Q: A lone methionine stands out in this site on NirD, the nitrite reductase small subunit from Glutamicibacter. The binder is a nanobody, numbered sequentially along its chain rather than by an antibody scheme.

Target: MSTQIEEDTSEATLSLEPLCRSAELERGWGEALWLETTQLALFRTEEDAFFATSHHCPTSGAKVMARGILGDTVVDGDSVATVACPLHKEVYRLDTGECLNADSLPLPVQRLMEIEGQLWMEQIK

Starting nanobody: QVQLQESGGGLVQAGGSLRLSCAASGSIPVYSLWTWYRQAPGKQREWVATMFTDGSTKYASSVEGRFTLSRDNAKNTVYLQMNSLKPEDTAVYYCNLHNVKGNYWGQGTQVTVSS

Co-folded model of the target and the binder:
């Protein structure tokens, strides 16, 4: 057995989990993805930004967020991607998970990385 | 794997203040949201406040202006400063860490506001 050469860099702590190919997501739509025992909602914006959220609607708990309605809004002069729950119309920022139009629980979100057509999520340890 | 411990609850007169703490042990997952909930007897659990991943905060309208979130990163602890307390703030307060894969809950701490 050959000895592995370990790259010792204290700055390389990122652990990435493969999800799917970016081409499997249509622009402007979401898809549900099973990851082990949990469903995620994956979104591709018209601008080719990629996000994961919880598939559960924060208000109802129903597994519907992959059918959420993508949009955008302006916050402090910047365009911010959003997703609306299809059942109750709560609108969440995809960058923070903040609900914009109600006193609602936040929607957990995470920006995804696309590298050569593969989507990656930073691993939650 | 992550465990949360709330503290700082107690009995206080209306108009008073309390500071709740939520300390996390273990490895905190990246992109986790720190959220406080409360549940009064006979009522559904109510969202109180959230600290988002960028450090920004948001509050339920019933507590905005009176409650303030802050964080001590060195201690992996968030604080809920509760001022101008009212009897209707009486509840068990729960700390939550929430991310796209799941939730971690504390055991809760009782806050009782007497009139």
């Amino acid at each position: 057995m050959s000895t592995q050469i370990e790259e010792d860099t204290s700055e390389a702590t990122l652990s990435l989990e493969p999800l799917c190919r970016s081409a499997e997501l249509e622009r402007g739509w979401g898809e549900a993805l099973w990851l082990e025992t949990t469903q995620l909602a994956l979104f591709r914006t018209e601008e080719d930004a990629f996000f994961a959220t919880s598939h559960h609607c924060p208000t109802s708990g129903a597994k519907v967020m992959a059918r959420g309605i993508l949009g955008d809004t302006v916050v402090d002069g910047d365009s911010v991607a959003t997703v609306a729950c299809p059942l109750h119309k709560e609108v969440y920022r995809l960058d923070t998970g903040e609900c914009l139009n109600a006193d609602s629980l936040p929607l957990p979100v995470q920006r995804l990385m696309e590298i050569e057509g593969q989507l990656w999520m930073e691993q939650i340890k | 794997q992550v465990q949360l411990q709330e503290s700082g609850g107690g009995l206080v007169q209306a108009g008073g203040s309390l500071r709740l703490s939520c300390a996390a042990s273990g490895s905190i997952p990246v992109y986790s949201l720190w959220t406080w909930y409360r549940q009064a007897p006979g009522k559904q659990r109510e969202w109180v406040a959230t600290m988002f991943t960028d450090g920004s905060t948001k509050y339920a309208s019933s507590v905005e202006g009176r409650f303030t979130l802050s964080r001590d990163n060195a201690k992996n602890t968030v604080y809920l400063q509760m001022n101008s307390l009212k009897p209707e703030d009486t509840a068990v307060y729960y700390c939550n860490l929430h991310n796209v894969k799941g939730n971690y809950w504390g055991q809760g701490t009782q806050v009782t506001v007497s009139s």

How do the two meet?

A: Every verdict on binding here is calculated from a predicted structure, with nothing measured. The nanobody's CDR3 lies against that methionine, M121, and nearby strand residues, while CDR1 and CDR2 reach NirD's E122, Q110, P106 and E98. Substitutions are always in the nanobody, and each mutant is built from and compared with the incumbent, the best design so far.

Q: What does V30F+L33S do?

A: V30 starts against the target's E122, and L33 against P106. The calculation disfavors the pair, so the starting design stays. F30 adds contact with L14 and I124 and a backbone hydrogen bond to E122, but S33 has no lasting partner. Uncovering P106 may cost more than the ring gains.

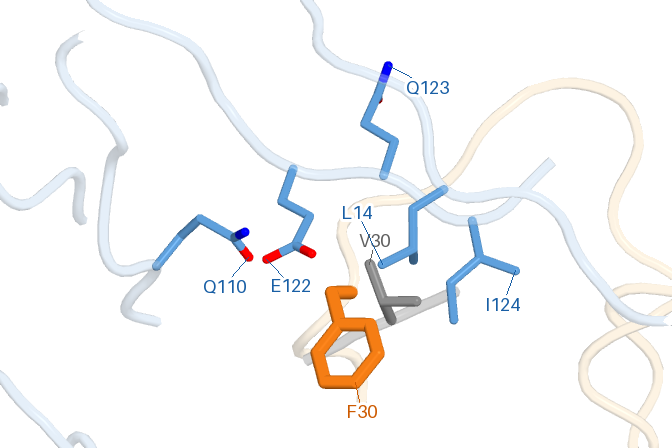
V30F near NirD's L14, E122 and I124, with the old side chain gray, the new one orange and target residues blue. Throughout, dashed lines are the polar contacts of just the one model drawn; the text follows the consensus of the predictions, so the two can differ.

Q: What about Y31K+N99V?

A: Y31 rests on the target's Q110, while N99 only grazes P108. This mutant is strongly disfavored. It has no reliable predicted pose, so contacts cannot explain the result or assign it to either substitution.

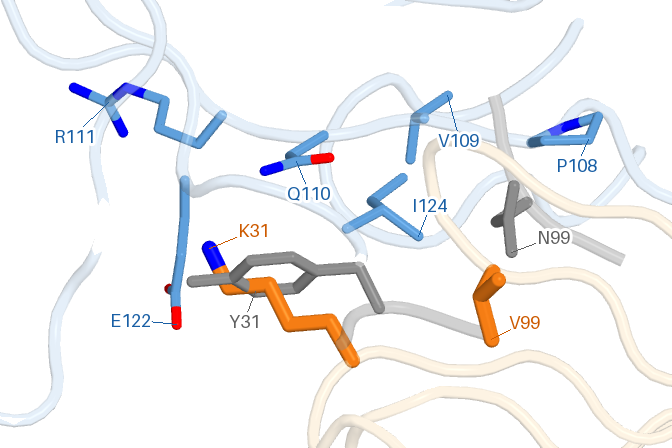
Y31K+N99V laid onto the earlier design's pose, beside NirD's P108, Q110 and R111.

Q: And L33I+K101L?

A: L33 touches the target's P106, and K101 forms a salt bridge with E17 while lying against L35 and M121. The calculation favors this mutant, which becomes the incumbent. I33 keeps P106, and L101 keeps only M121. Leucine may suit that greasy neighbor better than a charged side chain does, though the two substitutions are not separated here.

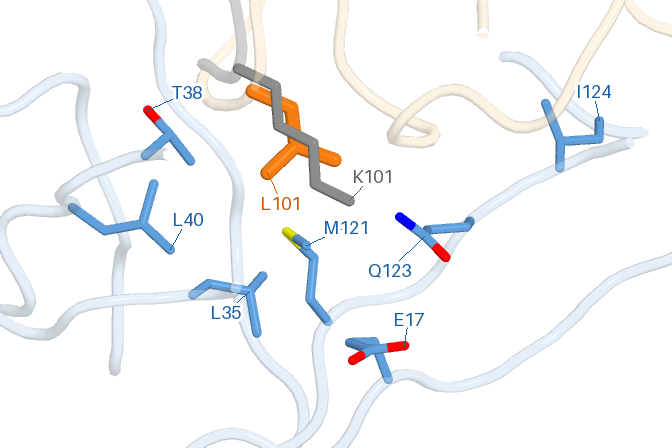
K101L with NirD's E17, L35 and M121.

Q: How does Y31D fare?

A: In the incumbent, Y31 lies against the target's Q110 and R111, and its backbone hydrogen-bonds to Q110. Aspartate is favored and carried forward. It retains both interactions with Q110 and adds a hydrogen bond to the backbone of R111. A short carboxylate is a good acceptor for a backbone amide, which probably explains the gain.

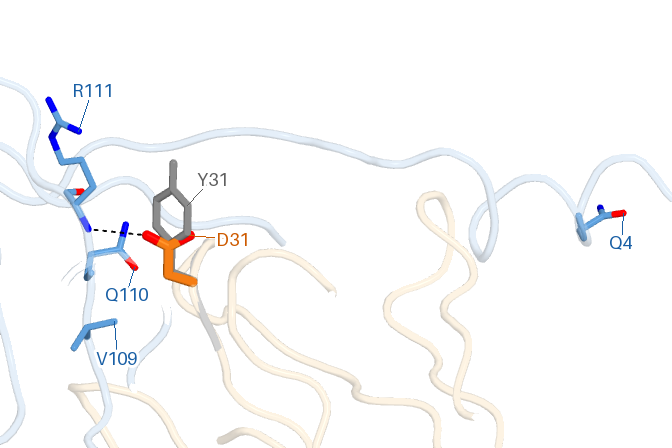
Y31D beside NirD's Q110 and R111.

Q: What happens with V30S+N99R?

A: V30 pairs backbone to backbone with the target's E122 and touches E122, Q123 and I124; N99 merely brushes P108. The pair is disfavored by the calculation. S30 scarcely reaches E122, R99 meets I124, and the pose shifts. New packing appears elsewhere, but the nanobody's I28 and D31 lose their hydrogen bonds to NirD, suggesting that CDR1 has slipped out of alignment.

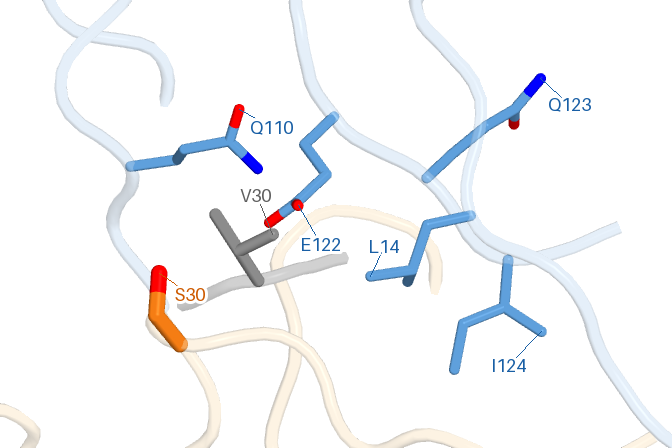
V30S alongside NirD's E122, Q123 and I124.

Q: And V100N+L101I?

A: V100 nestles among the target's L40, A52, T53, P108, V109 and Q110, and L101 touches M121. The calculation heavily disfavors the mutant and yields no trustworthy pose. Placing a polar amide in a largely nonpolar pocket is a plausible cause, but L101I may contribute.

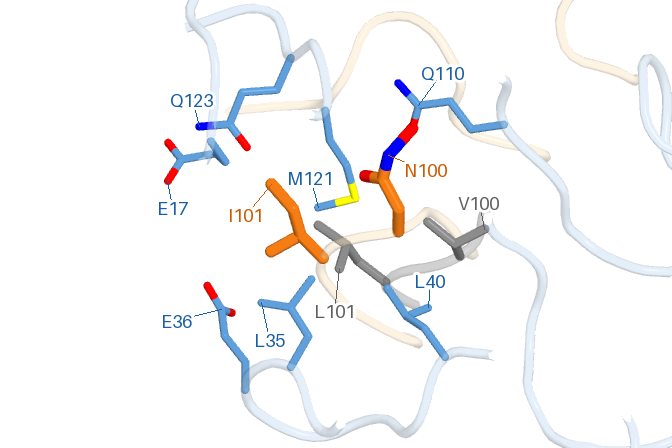
V100N+L101I near NirD's L40, Q110 and M121.

Q: What does V100I do alone?

A: It adds one carbon to the valine in that same pocket, and it is strongly disfavored. I100 keeps the target's L40, A52 and T53 and reaches M121, but leaves P108, V109 and Q110. The nanobody's D31 also loses both hydrogen bonds. Isoleucine's shape seems to seat poorly here, disturbing CDR1 as well.

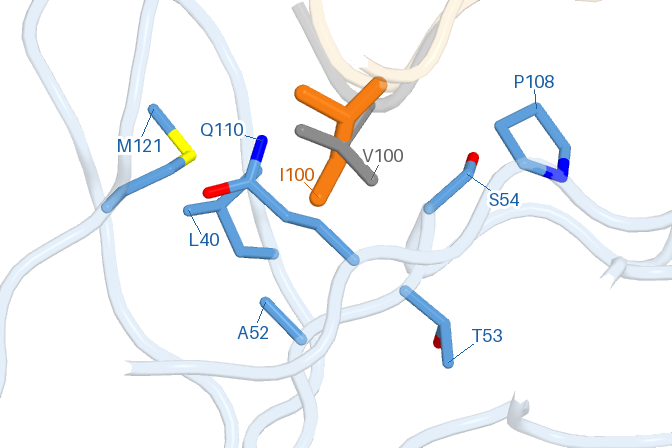
V100I among NirD's L40, A52, T53 and M121.

Q: What comes of I28M+S32N?

A: I28 shares a backbone hydrogen bond with the target's I124, and S32 has no persistent contact. Strongly favored by the calculation, this mutant is the new incumbent. M28 keeps the bond and also packs against I124, while N32 still has no steady partner. The nanobody's S27 and T53 gain hydrogen bonds to the backbones of NirD's I124 and T96, respectively. Flexible methionine may settle the loop against the strand, but N32 could be helping indirectly.

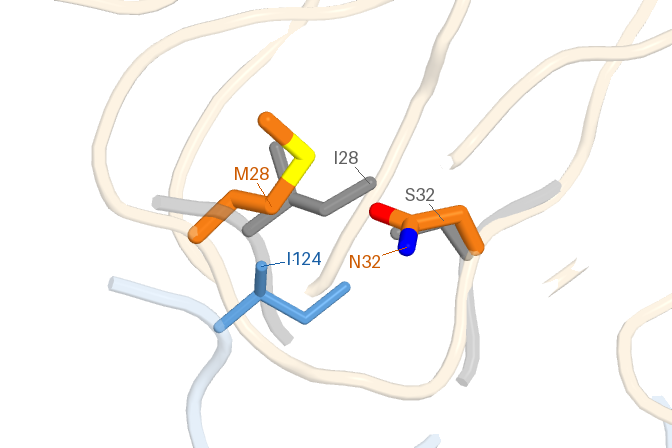
I28M+S32N with NirD's I124.

Q: How about F52R?

A: F52 covers the target's T96, E98 and P106. Arginine is disfavored by a wide margin. It forms a salt bridge with E98 but gives up the other two, and the nanobody's T53 loses contacts with T96. An exposed charge pair apparently cannot replace a ring spanning these loop residues.

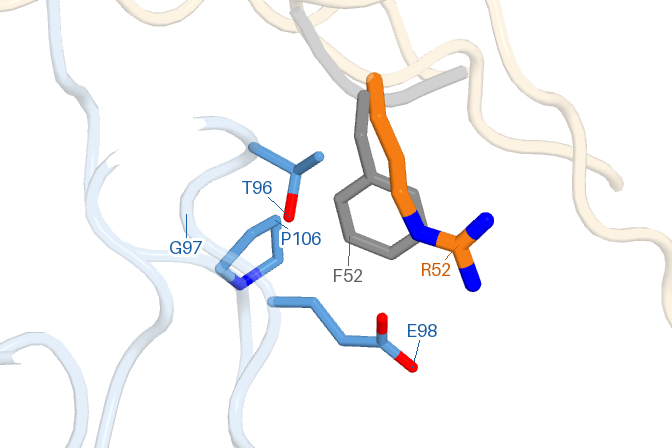
F52R facing NirD's T96, E98 and P106.

Q: And H98V+V100F?

A: H98 leans on the target's P108, and V100 occupies its pocket. The calculation disfavors the combination. V98 still touches P108, while F100 gains M121 and loses V109. The nanobody's P29 and L101 both come off M121, and D31 loses its bond to R111. The large ring may crowd its neighbors, although the effect of H98V is not isolated.

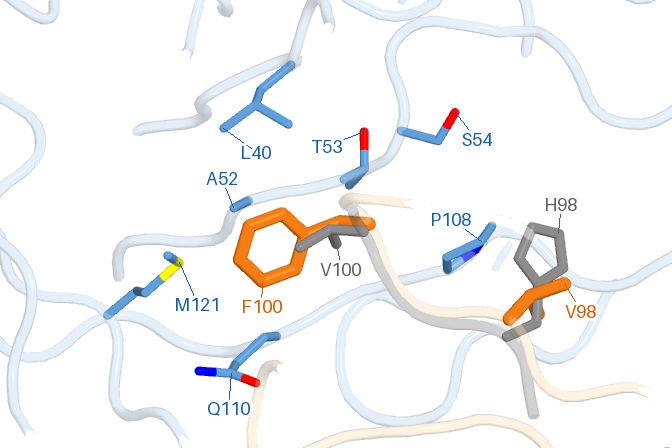
H98V+V100F around NirD's L40, P108 and M121.

Q: What is the verdict on P29Y+D31Y?

A: P29 sits against the target's M121, and D31 bonds to Q110 and the R111 backbone. This pair is sharply disfavored. Y29 hydrogen-bonds to Q123 and Y31 to E122, yet the nanobody's bonds from S27, V30, T53 and position 31 to the target backbone are lost in exchange. Two bulky rings probably pry CDR1 out of place.

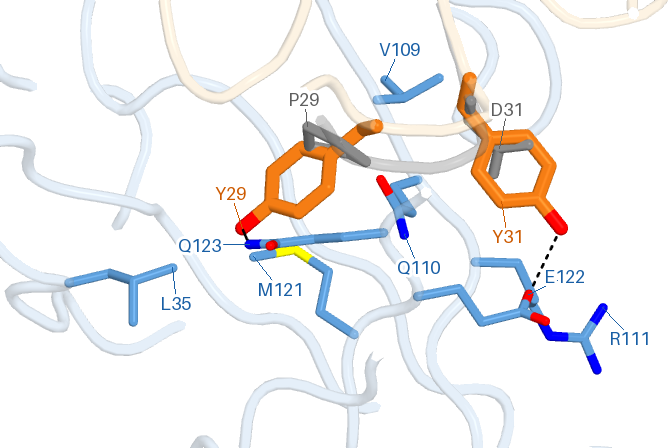
P29Y+D31Y near NirD's Q110, M121, E122 and Q123.

Q: What about I33A+F52R?

A: I33 and F52 both touch the target's P106, with F52 also on T96 and E98. The calculation strongly disfavors this mutant. Neither new residue holds a stable contact, so even the salt bridge seen with F52R alone is absent. Stripping the nonpolar cover from P106 is a likely cost.

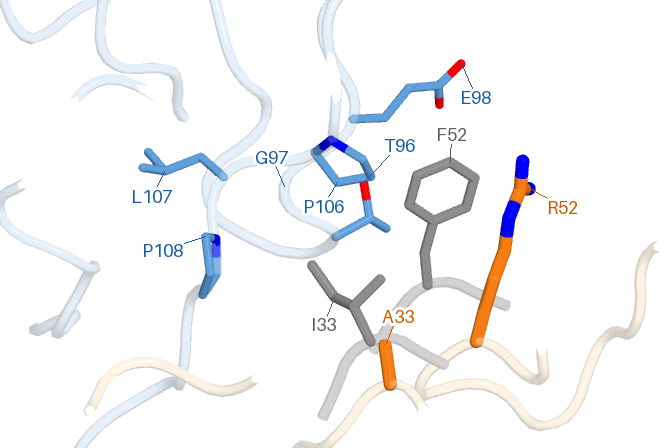
I33A+F52R beside NirD's T96, E98 and P106.

Q: And I33L?

A: I33's only partner is the target's P106. The calculation is indifferent to the swap, and the incumbent keeps isoleucine. L33 touches both P106 and P108, so either isomer seems adequate. This hints that K101L drove the gain of L33I+K101L, though the background has since changed.

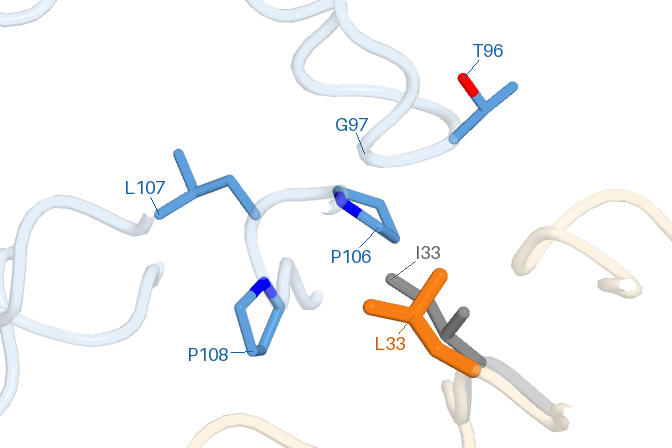
I33L next to NirD's P106 and P108.

Q: How does P29T+F52T come out?

A: P29 contacts the target's M121, and F52 spans T96, E98 and P106. The mutant is heavily disfavored. T29 keeps M121 and hydrogen-bonds to Q110, but T52 reaches only P106, and CDR1 loses contacts with I124 and R111. Losing the ring may again be responsible, although proline's rigidity could matter too.

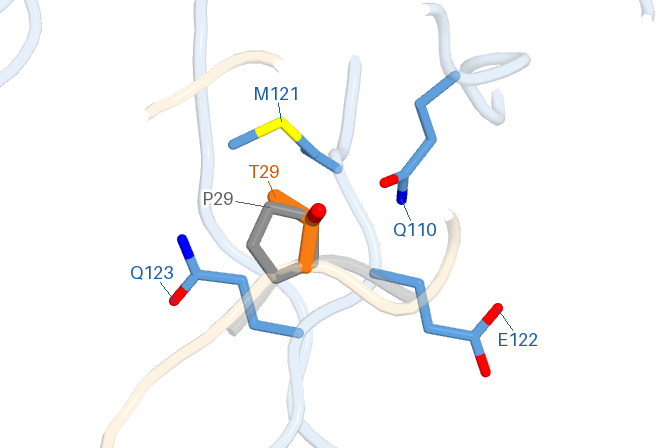
P29T with NirD's Q110 and M121.

Q: What does S27D+V30I change?

A: S27 hydrogen-bonds to the backbone of the target's I124, while V30 pairs with E122 and touches Q123. The result is neither favored nor disfavored, so the incumbent stands. D27 trades its bond for a salt bridge with K125, and I30 keeps the pairing while adding I124. These may simply be even exchanges.

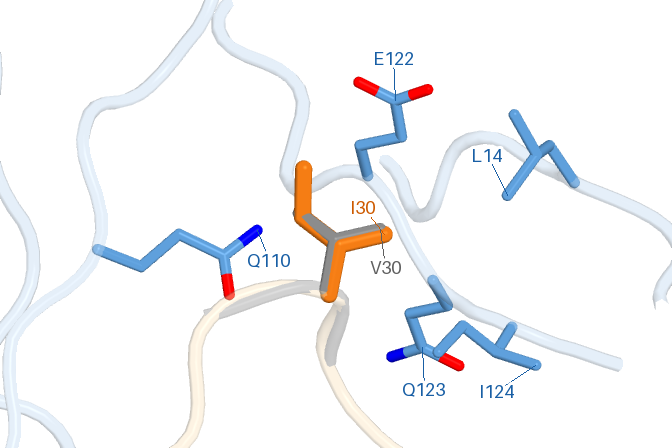
V30I along NirD's E122, Q123 and I124.

Q: And I33L+V100L?

A: I33 rests on the target's P106, and V100 sits in the pocket between L40 and Q110. The calculation puts this mutant about level with the incumbent, which stays. L33 adds L107 and P108. L100 exchanges Q110 for M121 but, unlike isoleucine, retains P108 and V109. That suggests the pocket is sensitive to side-chain shape as well as size.

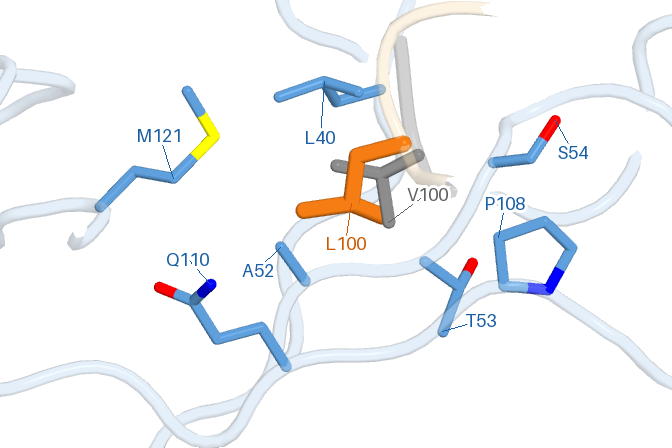
V100L among NirD's L40, A52, P108 and M121.

Q: Which design is best overall?

A: The incumbent carrying I28M+Y31D+S32N+L33I+K101L. It is strongly favored over the start, and its interface is predicted with confidence.

Final nanobody: QVQLQESGGGLVQAGGSLRLSCAASGSMPVDNIWTWYRQAPGKQREWVATMFTDGSTKYASSVEGRFTLSRDNAKNTVYLQMNSLKPEDTAVYYCNLHNVLGNYWGQGTQVTVSS

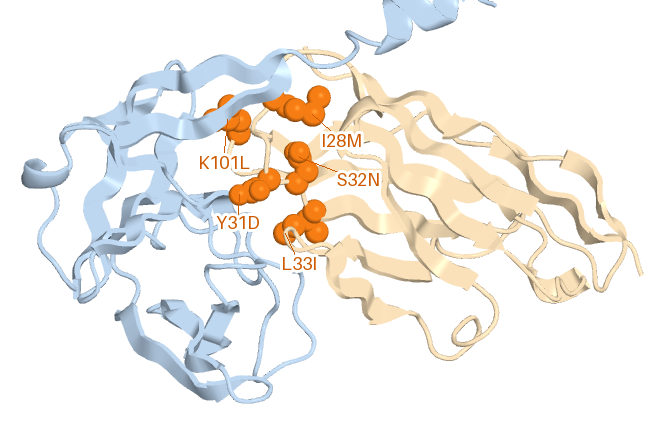
The final complex, with NirD pale blue, the nanobody pale orange and side chains that differ from the start as orange spheres.

Q: What does this target want from a binder?

A: The predictions favor a CDR1 that follows NirD's backbone, with positions 28 and 30 paired to the target's I124 and E122, and a short acceptor, D31, reaching the R111 backbone. Methionine at 28 is favored together with asparagine at 32. They also favor well-fitted nonpolar side chains: F52 across the target's T96, E98 and P106, isoleucine or leucine at 33 on P106, valine or perhaps leucine at 100 in the pocket, and L101 against M121.

The things to avoid are arginine at 52 and isoleucine at 100. Evidence from paired substitutions also warns against small residues at 33, asparagine or phenylalanine at 100, and replacing P29. In these models, a new salt bridge or side-chain hydrogen bond does not make up for losing the packing and backbone pairing that seat the loops.